The target was a HicB-like antitoxin domain-containing protein from a Ligilactobacillus toxin-antitoxin system, possibly a single domain of the full protein.

Target sequence: MSDAAISFPVKITKPKDEDEPYVVYFPDFDEYLYAESFSDSFVQAQEFLKEHLLDDDLPEPSEVLPFAKEGQFTSFVTVPKALVD

The site spanned a strand surface carrying K11, V23 and E31 through Y34, an acidic loop from E18 to P21, and a helical face presenting Q44, E47, F48, E51 and H52. The binder was an antibody Fv.

Starting design: VH: QVQLVQSGAEVKKPGSSVKVSCKASGYTFTVNGISWVRQAPGQGLEYLGYILFFNLKSNYNDKFKGRVTITADKSTSTAYMELSSLRSEDTAVYYCARLVYDESTTTIDVWGQGTMVTVSS VL: DVVMTQSPLSLPVTLGQPASISCRSSQSLVNDDGDTVLYWFQQRPGQSPRRLIYKASNRDSGVPDRFSGSGSGTDFTLKISRVEAEDVGVYYCMQGIESIFTFGQGTKLEIK

A model of the two together, with the target as the first chain:
Amino acid sequence: MSDAAISFPVKITKPKDEDEPYVVYFPDFDEYLYAESFSDSFVQAQEFLKEHLLDDDLPEPSEVLPFAKEGQFTSFVTVPKALVD
Amino acid sequence: QVQLVQSGAEVKKPGSSVKVSCKASGYTFTVNGISWVRQAPGQGLEYLGYILFFNLKSNYNDKFKGRVTITADKSTSTAYMELSSLRSEDTAVYYCARLVYDESTTTIDVWGQGTMVTVSS
Amino acid sequence: DVVMTQSPLSLPVTLGQPASISCRSSQSLVNDDGDTVLYWFQQRPGQSPRRLIYKASNRDSGVPDRFSGSGSGTDFTLKISRVEAEDVGVYYCMQGIESIFTFGQGTKLEIK
Repeated sequence: MSDAAISFPVKITKPKDEDEPYVVYFPDFDEYLYAESFSDSFVQAQEFLKEHLLDDDLPEPSEVLPFAKEGQFTSFVTVPKALVD
Repeated sequence: QVQLVQSGAEVKKPGSSVKVSCKASGYTFTVNGISWVRQAPGQGLEYLGYILFFNLKSNYNDKFKGRVTITADKSTSTAYMELSSLRSEDTAVYYCARLVYDESTTTIDVWGQGTMVTVSS
Repeated sequence: DVVMTQSPLSLPVTLGQPASISCRSSQSLVNDDGDTVLYWFQQRPGQSPRRLIYKASNRDSGVPDRFSGSGSGTDFTLKISRVEAEDVGVYYCMQGIESIFTFGQGTKLEIK
């Protein structure tokens, strides 16, 4: 058991057409991010979390994945905690 | 949280062009694009168009007859709106606003402080 | 183009009394996902607009609960249950169902 990492659930929605991005939703933050591809979605999600780890108001991570409908994928995204965490 | 900061006020002559900048700061990952809206003195809000950051595709209100050009620089999270062939009726406050998409709807939420553009001879 | 029509255009209200603003669209604002793509903005004197309501009835964070939105299809209402001095300003509805957004004419709320 390690205190070195923290995980948050995400929902990734693939675009309906070429004029829409991949959408990454963090339910615990109620925040939407935008990405160029499925793999880029994880890159953006990790970068978002790394920047948020320094915030005083970091939400409690949910332990349950959000509901996913057709065209959506859910997963946990894990990043190392800040040293001062 | 995201803040949008616009370039300063401009005074222009008829027939010239103006280019207004809008820089996003804070959690710029949450910016799908930038919209531009103007407001003539004492009047309502008028949508000019938008640019998407992920593909740099722009879309414009046809009312401006190709006079508006919206561009962006991803590396600085900055959008630009250029309006050419200026007329006195283009005198307005020009706002940028964050374009967001929640998997179903596209809209705007956060607005810049506005840039007054005055067109006079 | 989707035409957005607000009424009234001028709304003098006694402090502490309710206020109601109507917005009508020339076509349905319900999209393929069943969401109602209608938003309300407040512009206080000398300030940028601020979003109050998204998807017809949802308050944005930090918006007092005295503000509520309702309606569907083509007819929408913004209500303020008890008007406060800070509510003075112009209120706009906006459709987002098409790529080029359009606004209502605005409703100027004043304390009489």

Binder residues are marked VH or VL, and unmarked residues are the target's; numbering is sequential along each chain. All structures and binding outcomes here were predicted by a model, and none was measured.

At the start, VH Y27 and VH F29 in CDR-H1 lay against the helical face, CDR-H2 met the acidic loop, and CDR-H3 ran along the strands. Each variant was made from the working design, the best one so far, and compared with it.

VH N55D+E103R ranked far worse than the starting design. VH E103 in CDR-H3 had formed a salt bridge with K11, hydrogen-bonded to T13 and rested against V23 and Y32, while VH N55 in CDR-H2 only grazed E18. The variant could not be placed reliably on the target. Both edits plausibly brought like charges together, arginine near K11 and aspartate near E18, so neither could be blamed alone.

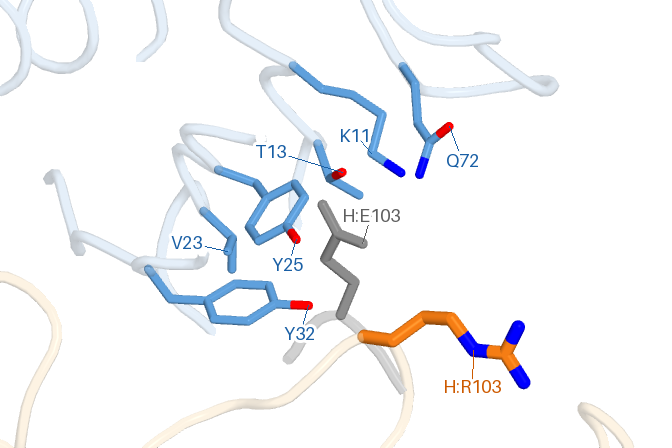
VH E103R, laid onto the earlier design's pose near K11, T13 and Y32, with the old side chain gray, the new one orange and target residues blue. Dashes in these pictures mark polar contacts in a single prediction; the description keeps to bonds found in a majority of the models.

VH N32V+E103Y scored far below the starting design. VH N32 in CDR-H1 had leaned on Y34, but the variant gave no dependable binding geometry for comparison. Tyrosine, like arginine, could not replace the salt bridge from VH E103 to K11. That suggested a need for the acid, although each replacement came with a second edit.

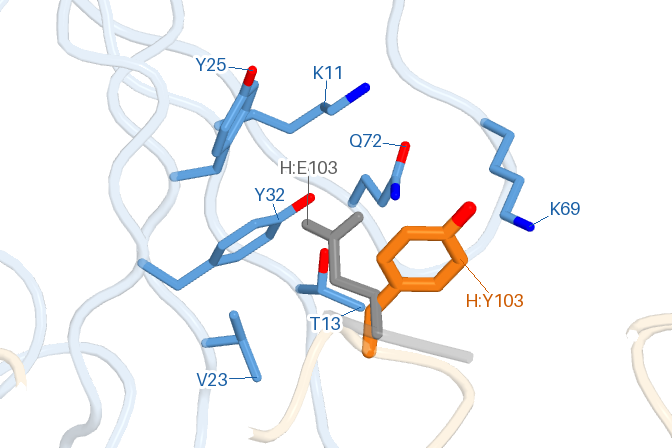
VH E103Y beside K11, T13, V23, Y25 and Y32.

The calculation disfavored VH V100L. Valine and leucine at this CDR-H3 position both made only glancing contact with Y34. The larger side chain gained nothing at the interface, and the contacts did not explain the drop.

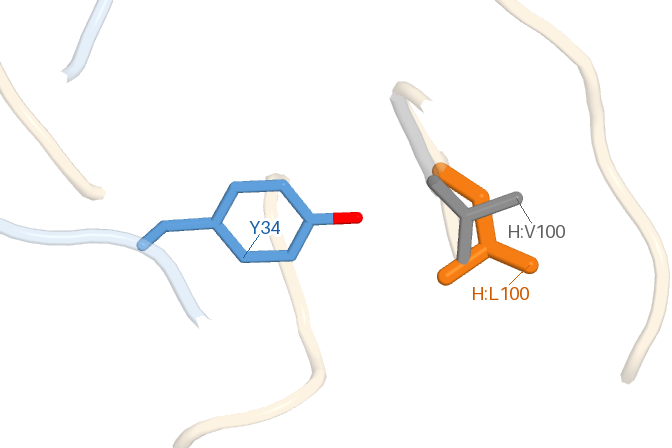
VH V100L next to Y34.

VH F54R was predicted to bind far more weakly. The phenylalanine in CDR-H2 had covered D19, E20 and P21, and with arginine the binder's position became uncertain. Despite the loop's negative charge, this spot seemed to suit a flat, nonpolar ring, which can lie against proline and the carbon portions of acidic side chains.

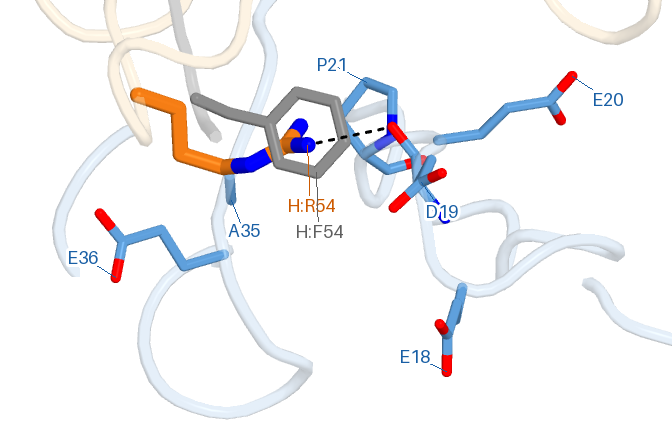
VH F54R with D19, E20, P21 and E36.

VH V31W+Y101L ranked worse. In CDR-H1, VH V31 had skimmed Y34, and tryptophan merely skimmed Y32 as well. VH L101 kept the tyrosine's packing with V23 and Y34 and the backbone hydrogen bond to Y34, and it reached P21, but it had no hydroxyl to bond with E20. Farther away, VH Y27 left H52, VH F29 left F48, and the framework residue VH K74 lost its salt bridge with E36. Either edit may have shifted how the binder sat.

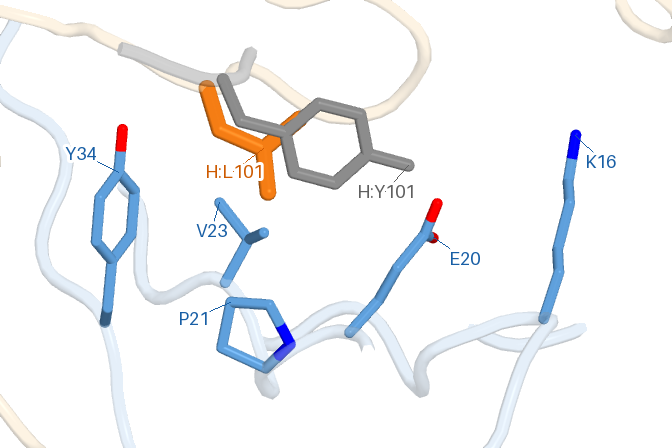
VH Y101L among E20, P21, V23 and Y34.

VH F29R scored above the starting design and became the working design. The phenylalanine had nestled against L33, E47, F48 and E51. Arginine gave up L33 but stayed against E47 and F48, adding a hydrogen bond to Q44 and a salt bridge with E51. It probably suited this mixed surface because its long stem preserved packing while its charged tip engaged polar groups that a phenyl ring could only cover.

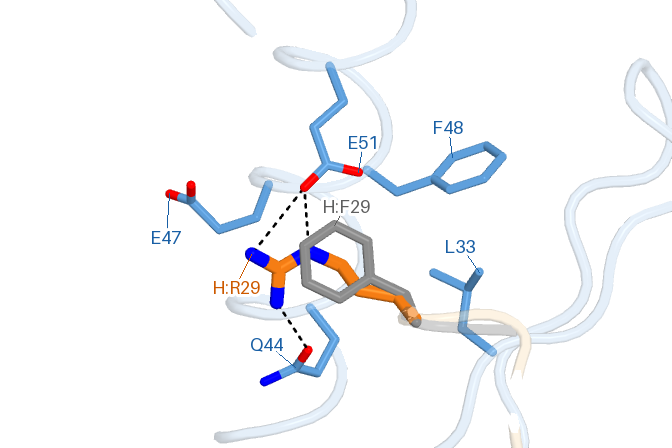
VH F29R with L33, Q44, E47, F48 and E51.

VH Y27W+N32L was favored by the calculation, and both edits were carried forward alongside VH F29R. In the preceding working design, VH Y27 had touched E51 and H52 and hydrogen-bonded to D55. Tryptophan instead lay against E31, F48 and H52, with a hydrogen bond to H52. VH L32 retained the contact with Y34 and extended to P21, while VH F54 slipped off D19. Better coverage of these ring-bearing target residues was a likely reason for the gain, but the share of each edit was unknown.

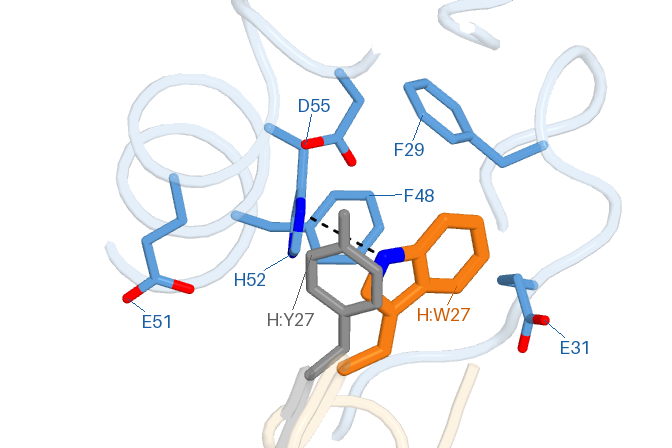
VH Y27W near E31, F48, E51, H52 and D55.

VH R29I+T30H ranked far worse than the new working design. VH I29 made nonpolar contact with L33 and F48 but could not keep the arginine's bonds to Q44 and E51. Next to it, VH H30 hydrogen-bonded to E31, which the threonine had simply rested against. VH W27 also lost its packing with E31 and F48 and its hydrogen bond to H52, so the pair appeared to loosen much of the hold of CDR-H1.

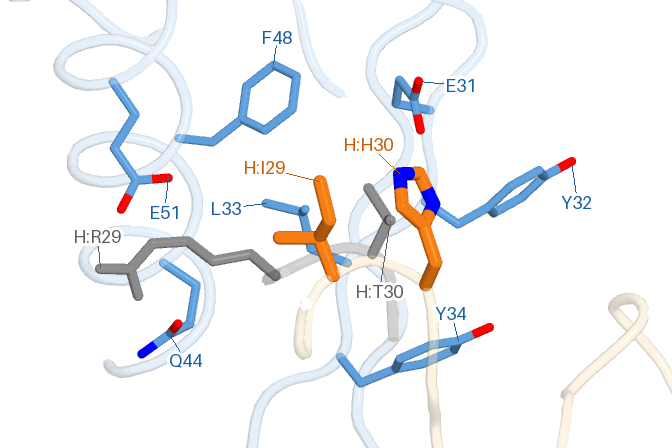
VH R29I+T30H with E31, L33, Q44, F48 and E51.

Weaker binding was predicted for VH L32D+F54Y. VH Y54 met E20, P21 and E36 just as the phenylalanine had, whereas VH D32 kept Y34 but lost P21. A salt bridge appeared between VH R98 and E31, but those from VH K57 to D19 and VH K74 to E36 disappeared, as did the hydrogen bond from VH E103 to T13. Trading leucine for an acid near an acidic loop was a plausible cost, though the added hydroxyl could also have mattered.

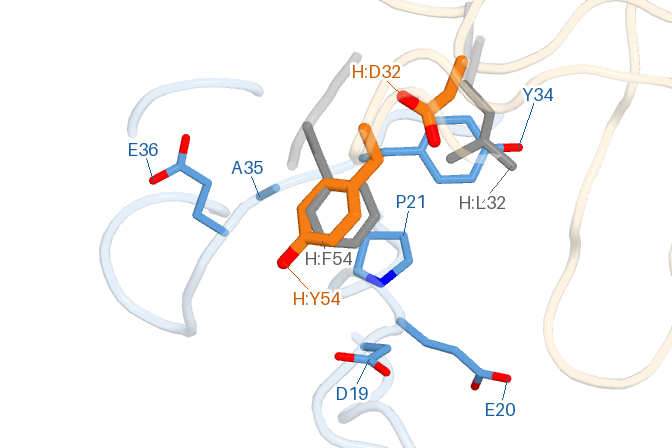
VH L32D+F54Y around E20, P21, Y34 and E36.

VH R29H scored far below the working design. Histidine still contacted E47, F48 and E51, but it offered E51 a hydrogen bond in place of the salt bridge and made none to Q44. Elsewhere, VH W27 reached the target's F29, VH Y101 bonded to E20, and VH E103 exchanged T13 and V23 for Q72. A shorter, mostly neutral side chain apparently could not stand in for arginine.

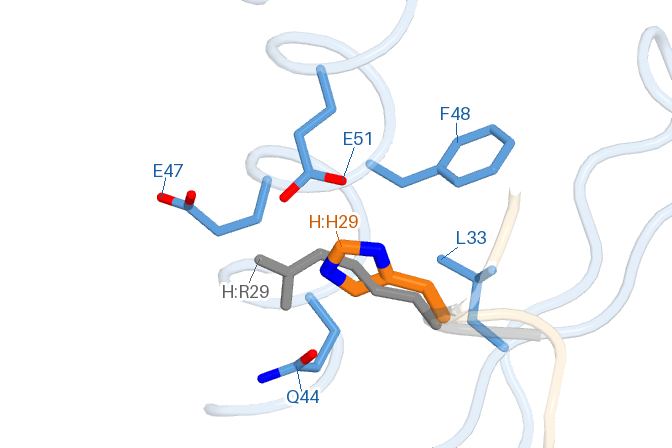
VH R29H beside Q44, E47, F48 and E51.

VH R29A was disfavored by the calculation. Alanine gave up all the arginine's contacts with the helix and only brushed Y32, L33 and Y34. Yet it cost less than histidine, which kept more of them. The contacts alone did not account for that order; a poorly matched side chain may have been more disruptive than a small one.

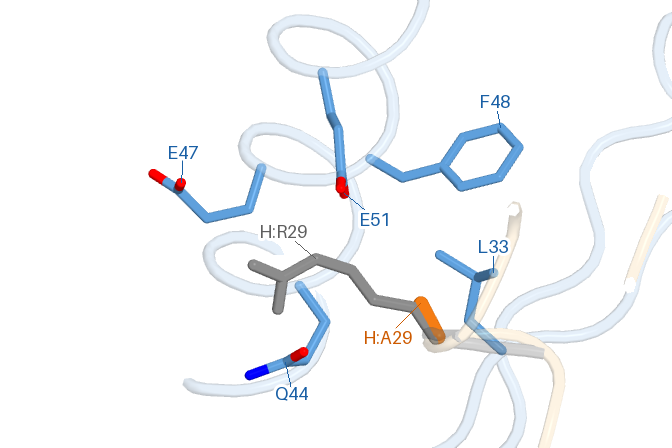
VH R29A with L33, Q44, E47, F48 and E51.

VH L32I+L52F ranked worse. Isoleucine touched P21 and Y34 as leucine had. In CDR-H2, VH L52 had been at the edge of D19, and phenylalanine found no consistent partner. VH E103 lost its salt bridge with K11, which may have outweighed new contacts from VH W27 to the target's F29, VH R98 to E31 and VH Y101 to E20. The effect seemed indirect and could not be assigned to either edit.

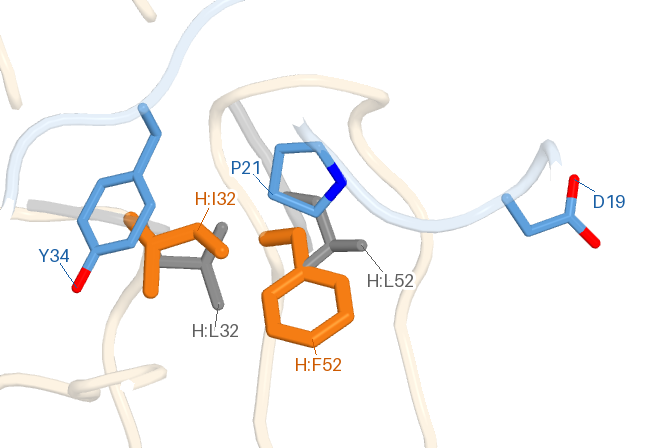
VH L32I+L52F near D19, P21 and Y34.

The calculation strongly disfavored VH R29N+F54M. VH N29 hydrogen-bonded to the side chain and backbone of Q44, and its own backbone paired with that of Y34. However, the salt bridge with E51 and the packing along E47 and F48 were gone, and VH T30 came away from E31. VH M54 kept the ring's contacts with E20, P21 and E36. Losing the arginine was a likely contributor, given the other replacements there, but methionine may have added to the cost.

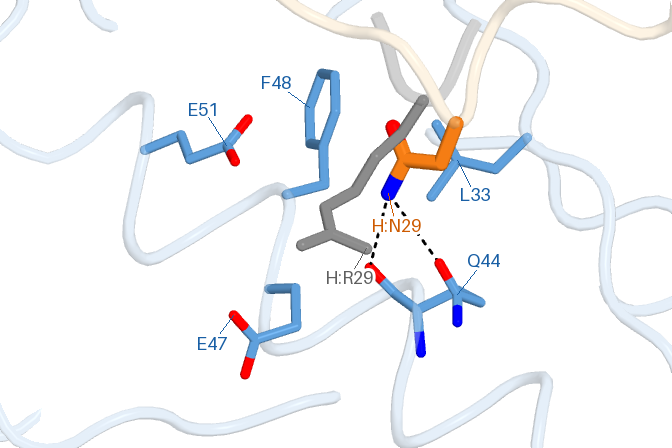
VH R29N alongside Q44, E47, F48 and E51.

VH T30K was predicted to bind much more weakly. Where threonine had just rested on E31, lysine formed a salt bridge with it and also reached F48. Meanwhile VH W27 lost both of those partners and its hydrogen bond to H52, moving against E51. The lysine appeared to compete for the tryptophan's surface, so an attractive charge pair came at a neighbor's expense.

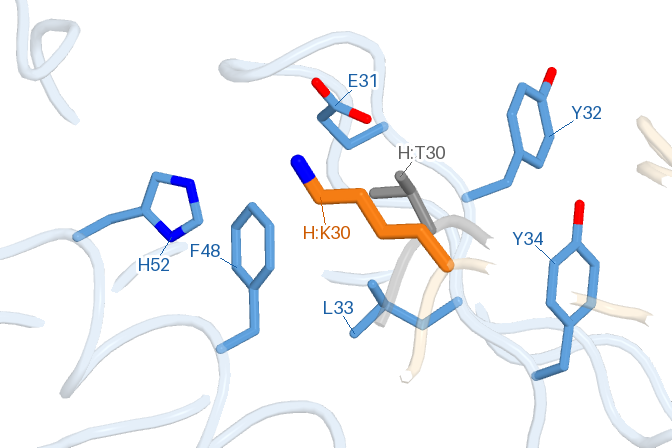
VH T30K with E31, Y32, F48 and H52.

VH Y101R ranked better and was taken into the working design. By this stage the tyrosine lay against V23 and kept the backbone hydrogen bond to Y34, but no longer bonded to E20. Arginine preserved those contacts, packed against Y34 and formed a salt bridge with E20. VH E103 moved from T13 and V23 to a hydrogen bond with Q72. As at VH position 29, the likely advantage was a long side chain able to cross nonpolar surface and end at an acid.

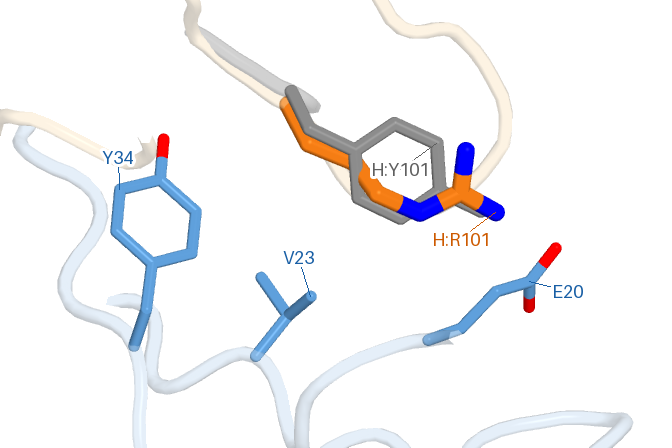
VH Y101R with E20, V23 and Y34.

VH T30F scored below this updated working design. The threonine had only light contact with E31 through Y34 and with F48, whereas phenylalanine pressed against E31, Y32, L33 and F48. At the same time, VH W27 lost its packing with E31, and VH R29 its packing with E51. As with lysine, extra bulk here seemed to crowd more useful neighbors.

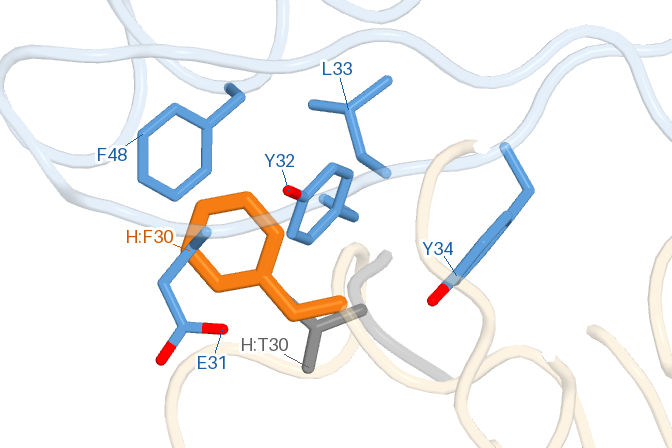
VH T30F among E31, Y32, L33, Y34 and F48.

For VH N55Y, the prediction was weaker binding. Tyrosine settled against D19, which the asparagine had hardly reached. The adjacent VH F54 shifted from E20 to A35, and VH R101 lost its packing with Y34. The new contact at the rim may not have repaid those disturbances.

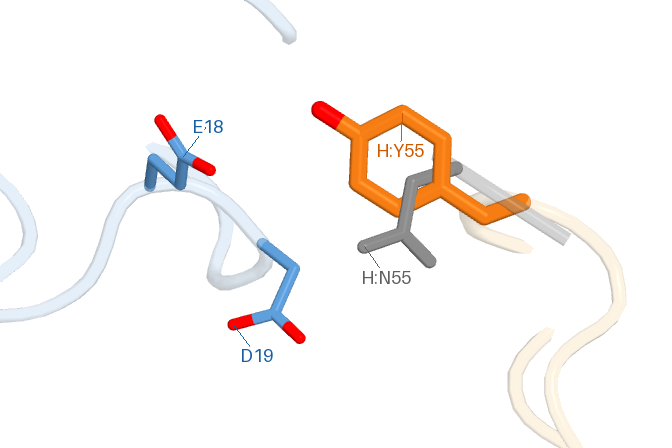
VH N55Y next to E18 and D19.

VH D102Y ranked about level with the working design and was not kept. Aspartate and tyrosine at this CDR-H3 position both lay against Y32, and VH R101 gained some packing with E20. That such different side chains fared alike suggested that neither the charge nor the ring was decisive.

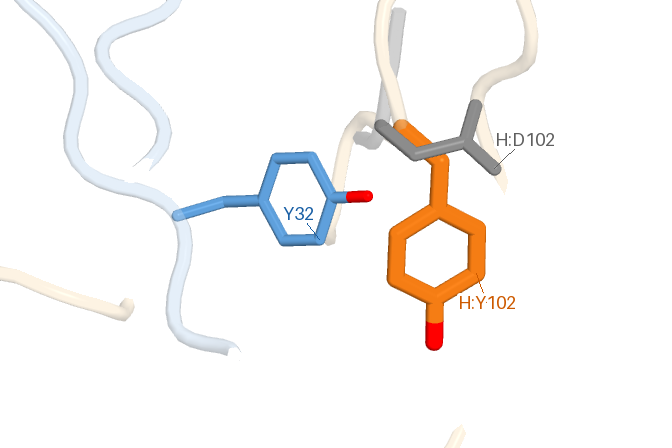
VH D102Y beside Y32.

The best design overall carried VH Y27W+F29R+N32L+Y101R. It was predicted to bind far more tightly than the starting design, and its interface was modelled with confidence.

Final design: VH: QVQLVQSGAEVKKPGSSVKVSCKASGWTRTVLGISWVRQAPGQGLEYLGYILFFNLKSNYNDKFKGRVTITADKSTSTAYMELSSLRSEDTAVYYCARLVRDESTTTIDVWGQGTMVTVSS VL: DVVMTQSPLSLPVTLGQPASISCRSSQSLVNDDGDTVLYWFQQRPGQSPRRLIYKASNRDSGVPDRFSGSGSGTDFTLKISRVEAEDVGVYYCMQGIESIFTFGQGTKLEIK

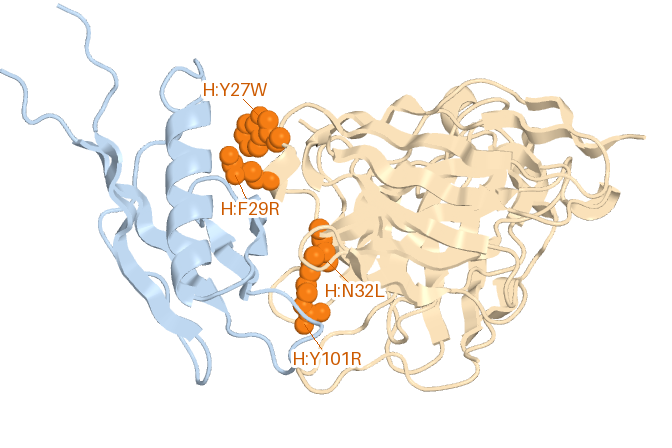
The whole final complex, with the target pale blue, the binder pale orange and the side chains that differ from the start as orange spheres.

Taken together, the predictions favored a binder that covered the target's exposed nonpolar side chains while reaching the acids beside them. The clearest cases, each isolated by a single edit, were arginine at VH 29, lying along F48 and bonding to Q44 and E51, and arginine at VH 101, crossing V23 and Y34 to E20. Tryptophan at VH 27, against E31, F48 and H52, and leucine at VH 32, against P21 and Y34, were favored as a pair. The predictions also supported keeping phenylalanine at VH 54 over P21 and, on the weaker evidence of paired edits, glutamate at VH 103 facing K11. Salt bridges from VH K57 to D19, VH K74 to E36 and VL D33 to K16 rounded out the modelled interface, though those positions were never edited. VH 102 accepted either aspartate or tyrosine.

The predictions argued against replacing VH R29, enlarging VH T30, or adding bulk at the lightly engaged VH N55 and VH V100. They also gave no general reward for positive charge on this acidic site, since arginine at VH 54 and lysine at VH 30 were both strongly disfavored. A basic side chain was favored where it kept most of the existing packing and reached an acid without taking a neighbor's place.